Q: The target is a Chthonomonas protein annotated as a ferredoxin subunit of nitrite reductase and ring-hydroxylating dioxygenases.

Target sequence: MQWRRVAVAQMADLLPGRGLTVSLNEERECTLFLHEGRCYAVGSLCPHQNAPLCNGYLEEGEILVCRRHGFRFSLQTGECLTIGGYGIPTYPVEIEEASGTIFVSFLDDLS

Starting antibody Fv, with heavy (HC) and light (LC) chains each numbered sequentially: VH: QVQLKQSGPGLVQPSQSLSITCTVSGFSLTDVHVHWVRQSPGKGLEWLGVIYSDGSTNYNTPFTSRLSINKDNSKSQVFFKMNSLQSNDTAIYYCARVPKTSYSVMRYWGQGTLVTVSA VL: DILLTQSPVILSVSPGERVSFSCRASQSINNRLHWYQQRTNGSPRLLIKYASTLSDGIPSRFSGSGSGTDFTLSINSVESEDIADYYCQQGYDETLTFGAGTKLELK

The predicted pose of the binder on its target:
Amino acid sequence: MQWRRVAVAQMADLLPGRGLTVSLNEERECTLFLHEGRCYAVGSLCPHQNAPLCNGYLEEGEILVCRRHGFRFSLQTGECLTIGGYGIPTYPVEIEEASGTIFVSFLDDLS
Amino acid sequence: QVQLKQSGPGLVQPSQSLSITCTVSGFSLTDVHVHWVRQSPGKGLEWLGVIYSDGSTNYNTPFTSRLSINKDNSKSQVFFKMNSLQSNDTAIYYCARVPKTSYSVMRYWGQGTLVTVSA
Amino acid sequence: DILLTQSPVILSVSPGERVSFSCRASQSINNRLHWYQQRTNGSPRLLIKYASTLSDGIPSRFSGSGSGTDFTLSINSVESEDIADYYCQQGYDETLTFGAGTKLELK
Repeated sequence: MQWRRVAVAQMADLLPGRGLTVSLNEERECTLFLHEGRCYAVGSLCPHQNAPLCNGYLEEGEILVCRRHGFRFSLQTGECLTIGGYGIPTYPVEIEEASGTIFVSFLDDLS
Repeated sequence: QVQLKQSGPGLVQPSQSLSITCTVSGFSLTDVHVHWVRQSPGKGLEWLGVIYSDGSTNYNTPFTSRLSINKDNSKSQVFFKMNSLQSNDTAIYYCARVPKTSYSVMRYWGQGTLVTVSA
Repeated sequence: DILLTQSPVILSVSPGERVSFSCRASQSINNRLHWYQQRTNGSPRLLIKYASTLSDGIPSRFSGSGSGTDFTLSINSVESEDIADYYCQQGYDETLTFGAGTKLELK
């Protein structure tokens, strides 16, 4: 396994409160959220019945809510706040200030 | 290399059941979701349902009462079954692979199975 | 269900021409719109994912644009192997839907 850092989008592509799904590689994706000027990258699927998180909404306190059953996840940690034992992956995000380019780092499962 | 191979074409009598096996190679069924899509002259491409990597399913509403999707991870096989076929169920049926971290991007498709429901 | 309306139904072109395919969604779907090519007797082939990201192995003459409700697939210089049906598909909702398709044919 090897860490990879990928340019995925521009800050100008983000709309506050709306998920933007981007590719990490041909087989991997994540969803970006802009909350109070800060960009977060999380897994694209709710672990409860695989509902898409791109259509989720944000609550106060950096919380992402899945629309299907209302499960709540921390954008910072990915931890499910509704039911224990659930979580979504989170990914480190870096913004290149000069260009507005969003980079996401992930652990690539190279074999 | 990634492949999805479907069982052969079928002629089905009205009110009978359709069964298609999608056999996969080059990946594990625990790493993907497998979707089923059909294509007919009347309705074009129509999504039927999915079996997720964890074995749970989601079916398109019109098909919930007559569609069953199962899999055997150790045999690399996905089983599609649809009951009570009528003439408007005549179509080419496809299985398609989506990576488990993705939701809807169908990059790899089976070759299709033509199913004809006799009049 | 989210309705995808493709236009026109048929595009007739000569090789080398630029063409554009339209797909309109009945509600905003952000960037969760994918494009497929289907040649005669073939399975659908993914061209574009997430409105604008070219799938691996797809020629650079293909491009996609749009977000929200209005999406466009373009071929900047049509080649004879591009003669096919083209479909859009949304991945925003838990029920996936496809457009009715646009046929690209030679004049």

A: All structures and outcomes here are computed predictions, not measurements.

Q: Does the variant with HC Y103->L and LC D56->H bind more tightly than the starting design?

A: No, it is predicted to bind far less tightly. HC Y103, in CDR-H3, rests against target L45 and P52, while LC D56, in CDR-L2, sits near the like-charged target E26. The variant has no reliable modelled pose. Losing the aromatic ring may be responsible, but the substitutions aren't separated.

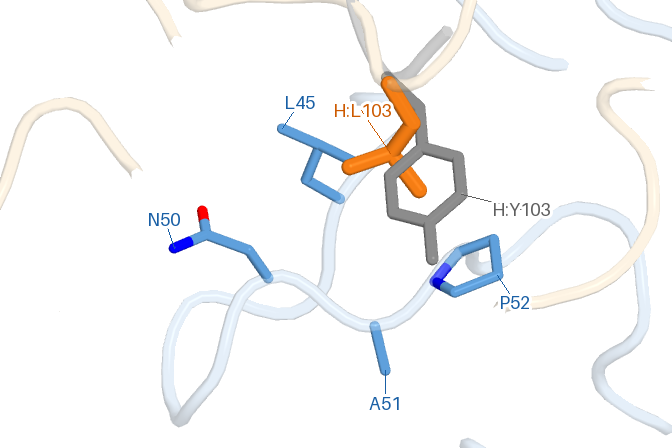
HC Y103->L near target L45 and P52, with the old side chain gray, the new one orange and target residues blue. Each close-up shows one of several predicted models, with close polar atoms joined by dashes; the text follows the consensus of the predictions, so the two can differ.

Q: Is HC R107->S likely to make the binder stickier?

A: No, it is expected to be much less sticky. This CDR-H3 arginine lies against target E26 and forms a salt bridge with it. Serine lacks both the reach and the charge, a plausible cause, though the variant can't be placed with confidence.

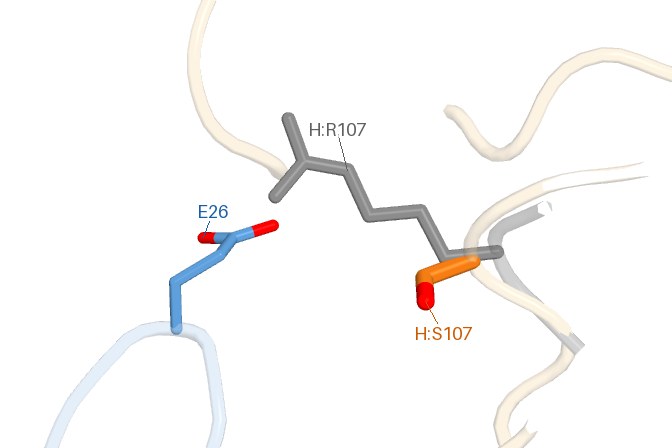
HC R107->S near target E26.

Q: I only have budget for variants that improve binding. Does HC Y103->F with LC K49->R qualify?

A: It doesn't; predicted binding is flat. Phenylalanine keeps the packing against target L45 and P52, suggesting the hydroxyl is dispensable. At LC framework position 49, arginine retains lysine's hydrogen bond to target S23 and adds a salt bridge to target E26, without evident benefit.

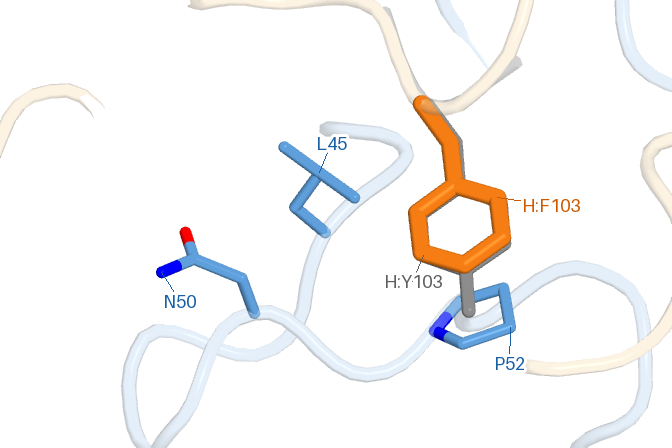
HC Y103->F near target L45 and P52.

Q: In what direction, if any, would HC D54->W move binding?

A: Sharply downward, by prediction. This CDR-H2 aspartate only grazes target N50. A bulky indole may not fit there, but no dependable pose is available to show it. The starting design remains the current lead.

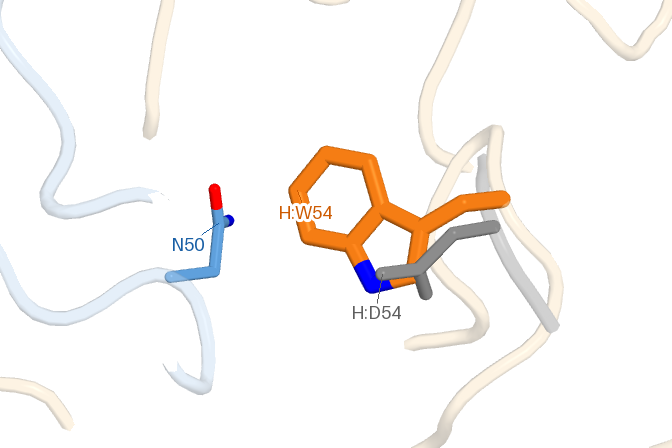
HC D54->W near target N50.

Q: Does the LC R32->Y variant bind more tightly than the current lead?

A: Yes, more tightly in the prediction, and it becomes the current lead. The CDR-L1 arginine hydrogen-bonds to target T21 and touches target C54. Tyrosine does the same, while packing against T21 and bonding to the target backbone at G19 and T21.

Elsewhere, HC H33 meets target L45, and HC D54 and S56 bond to target N50. HC R107 loses its packing against target E26, and LC N30 and N31 lose contacts with target G19 and L20. The benefit may therefore involve a wider resettling of the interface.

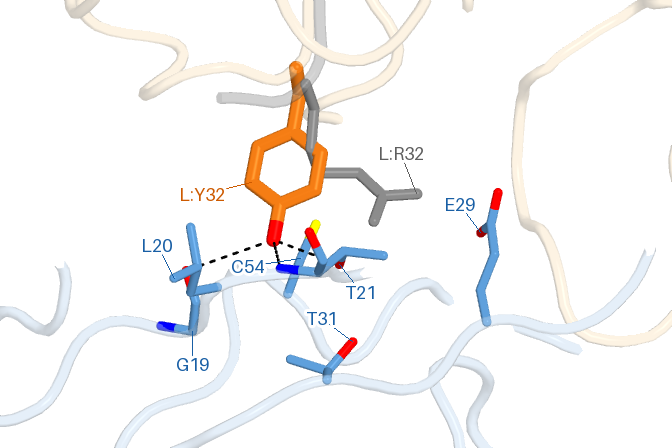
LC R32->Y near target G19, T21 and C54.

Q: Is LC N30->W likely to make it stickier?

A: No, the prediction is less sticky. This CDR-L1 residue trades a hydrogen bond to target R18 for packing against target R18, C54 and N55. The new HC contacts with target L45 and N50 disappear, so the large ring may shift the binder unfavorably.

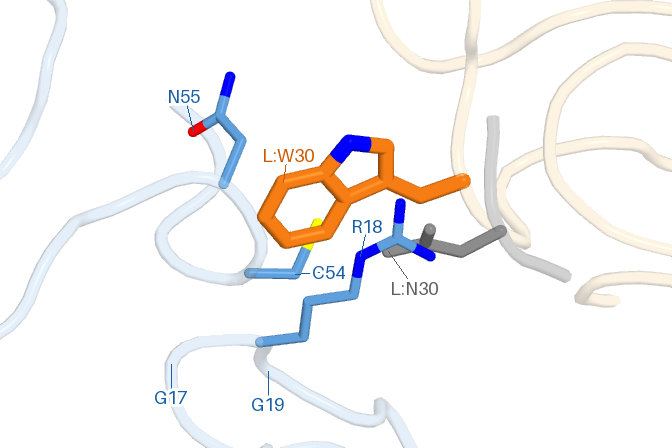
LC N30->W near target R18, C54 and N55.

Q: Does HC T101->D with LC D56->K earn a place in my budget?

A: It doesn't; computed binding is about level. In CDR-H3, aspartate gains a salt bridge to target R28 but gives up threonine's hydrogen bonds to the target backbone at E27 and E29. The lysine removes a like-charge pairing with target E26 without forming a salt bridge. Gains and losses may cancel.

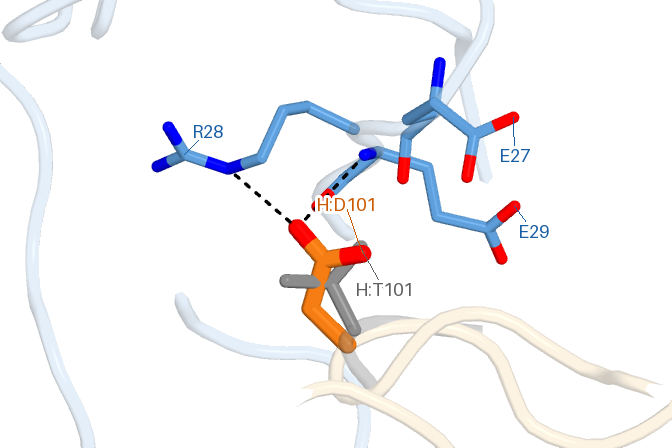
HC T101->D near target E27, R28 and E29.

Q: Which way, if any, would LC Y92->N move binding?

A: Downward, as modelled. This CDR-L3 position keeps its backbone hydrogen bond to target N55 but no longer packs against it, suggesting the ring supplies useful surface. HC hydrogen bonds to target N50 are also lost.

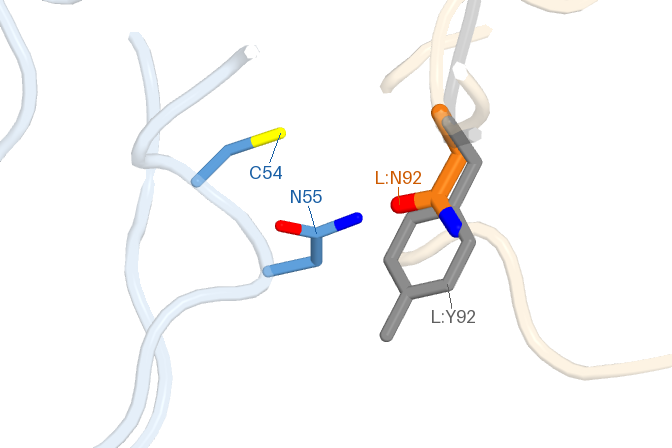
LC Y92->N near target C54 and N55.

Q: Does HC Y52->R with LC Y50->I bind more tightly than the current lead?

A: No, it is predicted to bind less tightly. In CDR-H2, arginine lies against target N50 as tyrosine does. In CDR-L2, isoleucine still touches target T21 and E29 but cannot hydrogen-bond to E29. LC K49 gains polar contacts, while other HC contacts with target L45 and N50 drop away. Either substitution could be responsible.

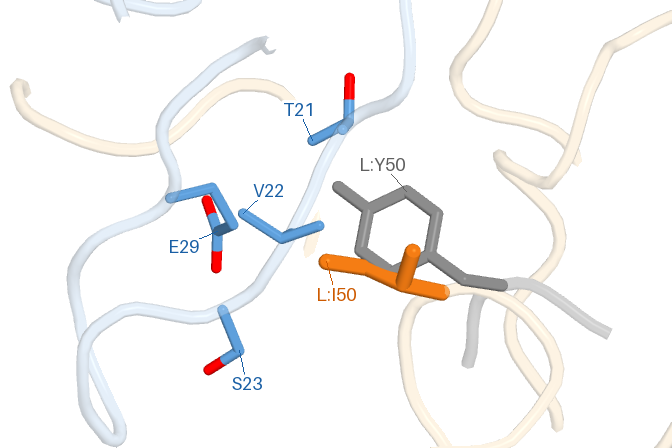
LC Y50->I near target T21 and E29.

Q: Is HC Y52->F likely to make the binder stickier?

A: Yes, it is expected to be stickier, and it joins LC Y32 in the current lead. Both rings pack against target N50, so the contacts don't explain the gain. Perhaps the hydroxyl is costly to bury without a partner.

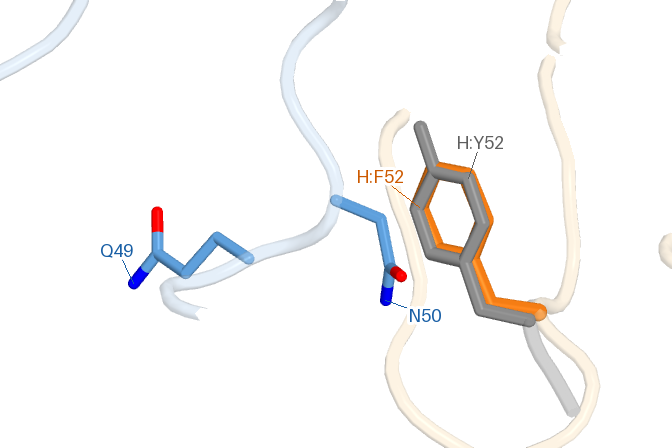
HC Y52->F near target Q49 and N50.

Q: Does HC V98->L with LC S28->H qualify for my budget?

A: It doesn't; predicted binding goes down. In CDR-L1, serine only brushes target R18, whereas histidine packs against it and hydrogen-bonds to it. HC position 98, in CDR-H3, has no persistent target contact with either side chain. Leucine might disturb that loop, but the contacts leave the decline unexplained.

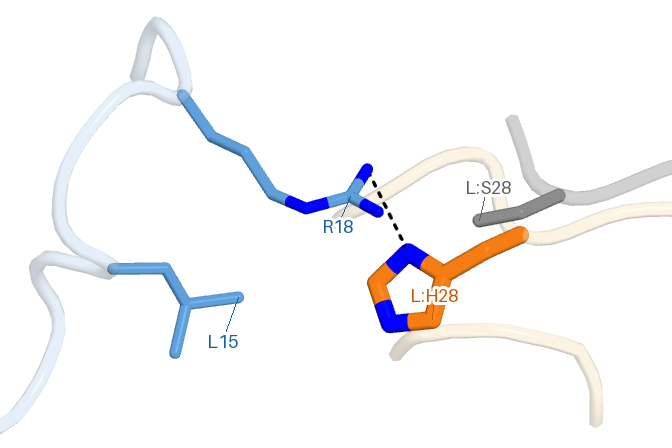
LC S28->H near target L15 and R18.

Q: In what direction would HC F52->L move binding?

A: Far downward, in the prediction. Phenylalanine rests against target N50, and the leucine variant has no trustworthy pose. A flat ring probably suits that amide better than a branched side chain does.

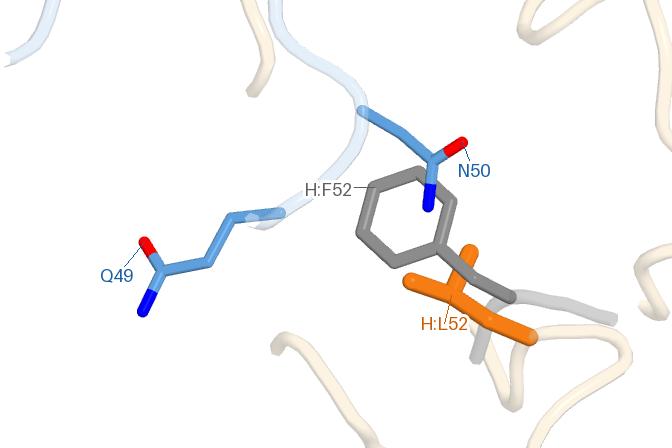
HC F52->L near target Q49 and N50.

Q: Does LC S28->H with LC Y32->Q bind more tightly than the current lead?

A: Yes, far more tightly by prediction, and both substitutions enter the current lead. Histidine again turns a glancing contact with target R18 into packing and a hydrogen bond. Glutamine drops tyrosine's bonds to the target backbone but keeps the hydrogen bond to target T21 and the contact with C54. LC N30 now packs against target L15 and R18 and bonds to the backbone of G19.

The slimmer glutamine may let CDR-L1 settle closer. Neither substitution appears alone, however, so the credit belongs to the pair.

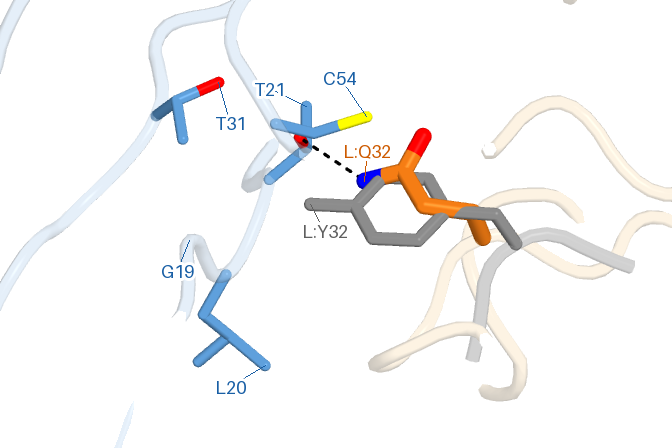
LC Y32->Q near target G19, T21 and C54.

Q: Is LC E94->D likely to make it stickier?

A: No, predicted binding is essentially unchanged. The shorter CDR-L3 acid keeps the salt bridge to target R68 but loses packing against target P52 and R68. Charge seems to matter more than length here.

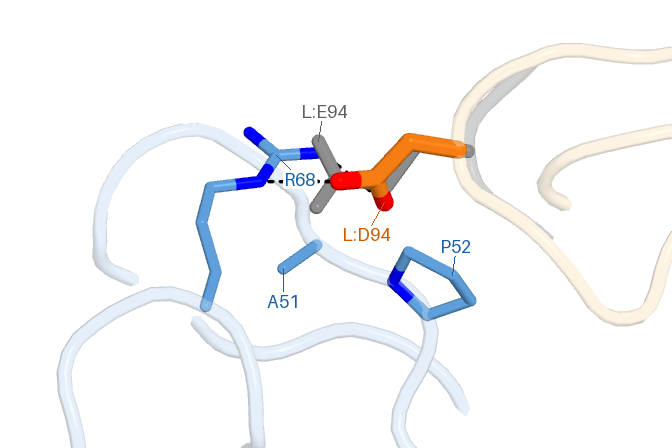
LC E94->D near target P52 and R68.

Q: Is HC F52->Y with HC R107->L worth my budget?

A: It isn't; modelled binding is flat. Either ring packs against target N50. Leucine makes contact with target E26, which HC R107 now scarcely reaches, and LC K49 gains a salt bridge to that glutamate. These gains may offset the return to tyrosine. The arginine's diminished contact may also explain why it is replaceable here, although serine fares badly in the starting design.

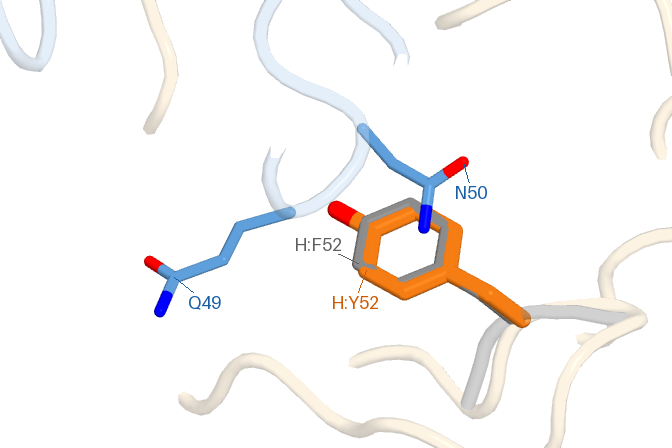
HC F52->Y near target Q49 and N50.

Q: In what direction, if any, would HC Y103->F with LC Y50->S move binding?

A: No direction; predicted binding stays about where it is. Phenylalanine keeps contact with target P52 but loses L45. Serine gives up the packing and hydrogen bond at target E29 and only skims T21. A new salt bridge from HC R107 to target E27 may compensate.

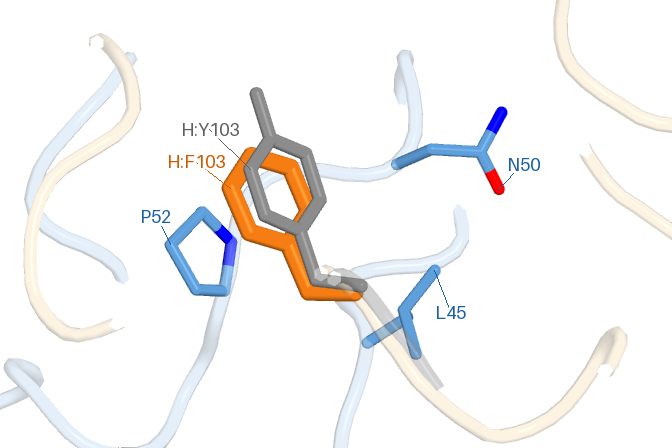
HC Y103->F near target L45, N50 and P52.

Q: Which design is best overall?

A: The one carrying HC Y52->F, LC S28->H and LC R32->Q. It has a confidently modelled interface and is predicted to bind far better than the start.

Final sequence: VH: QVQLKQSGPGLVQPSQSLSITCTVSGFSLTDVHVHWVRQSPGKGLEWLGVIFSDGSTNYNTPFTSRLSINKDNSKSQVFFKMNSLQSNDTAIYYCARVPKTSYSVMRYWGQGTLVTVSA VL: DILLTQSPVILSVSPGERVSFSCRASQHINNQLHWYQQRTNGSPRLLIKYASTLSDGIPSRFSGSGSGTDFTLSINSVESEDIADYYCQQGYDETLTFGAGTKLELK

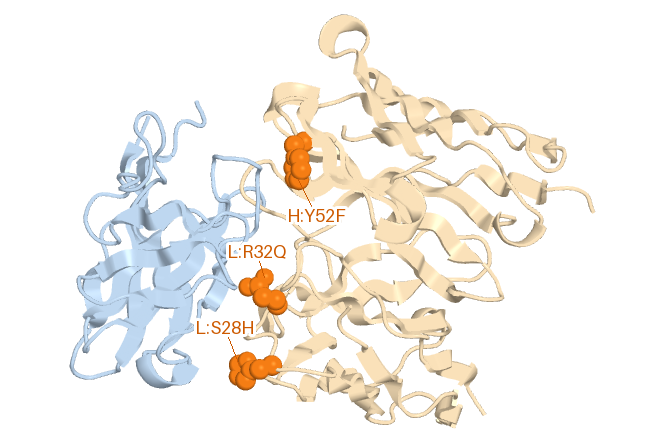
The final complex, with the target pale blue, the binder pale orange and side chains that differ from the start as orange spheres.

Q: What does this target want from a binder?

A: The predictions favor moderately sized, hydrogen-bonding side chains in CDR-L1: LC H28 and N30 against target R18, together with LC Q32 against target T21 and C54. They favor aromatic rings at HC 52 against target N50, preferably phenylalanine, and at LC 92 against target N55. A ring probably also matters at HC 103, over target L45 and P52, where tyrosine or phenylalanine serves.

Around these, HC R97 pairs with target E27, HC T101 and S102 hydrogen-bond along the same acidic stretch, and either acid at LC 94 pairs with target R68. LC Y50 and HC R107 appear replaceable in some combinations, though other variants that replace them fare worse.

The predictions argue against tryptophan at HC 54 or LC 30, leucine at HC 52 and asparagine at LC 92. They also give little reason to chase extra salt bridges to target E26 through E29, since no variant that adds one improves predicted binding.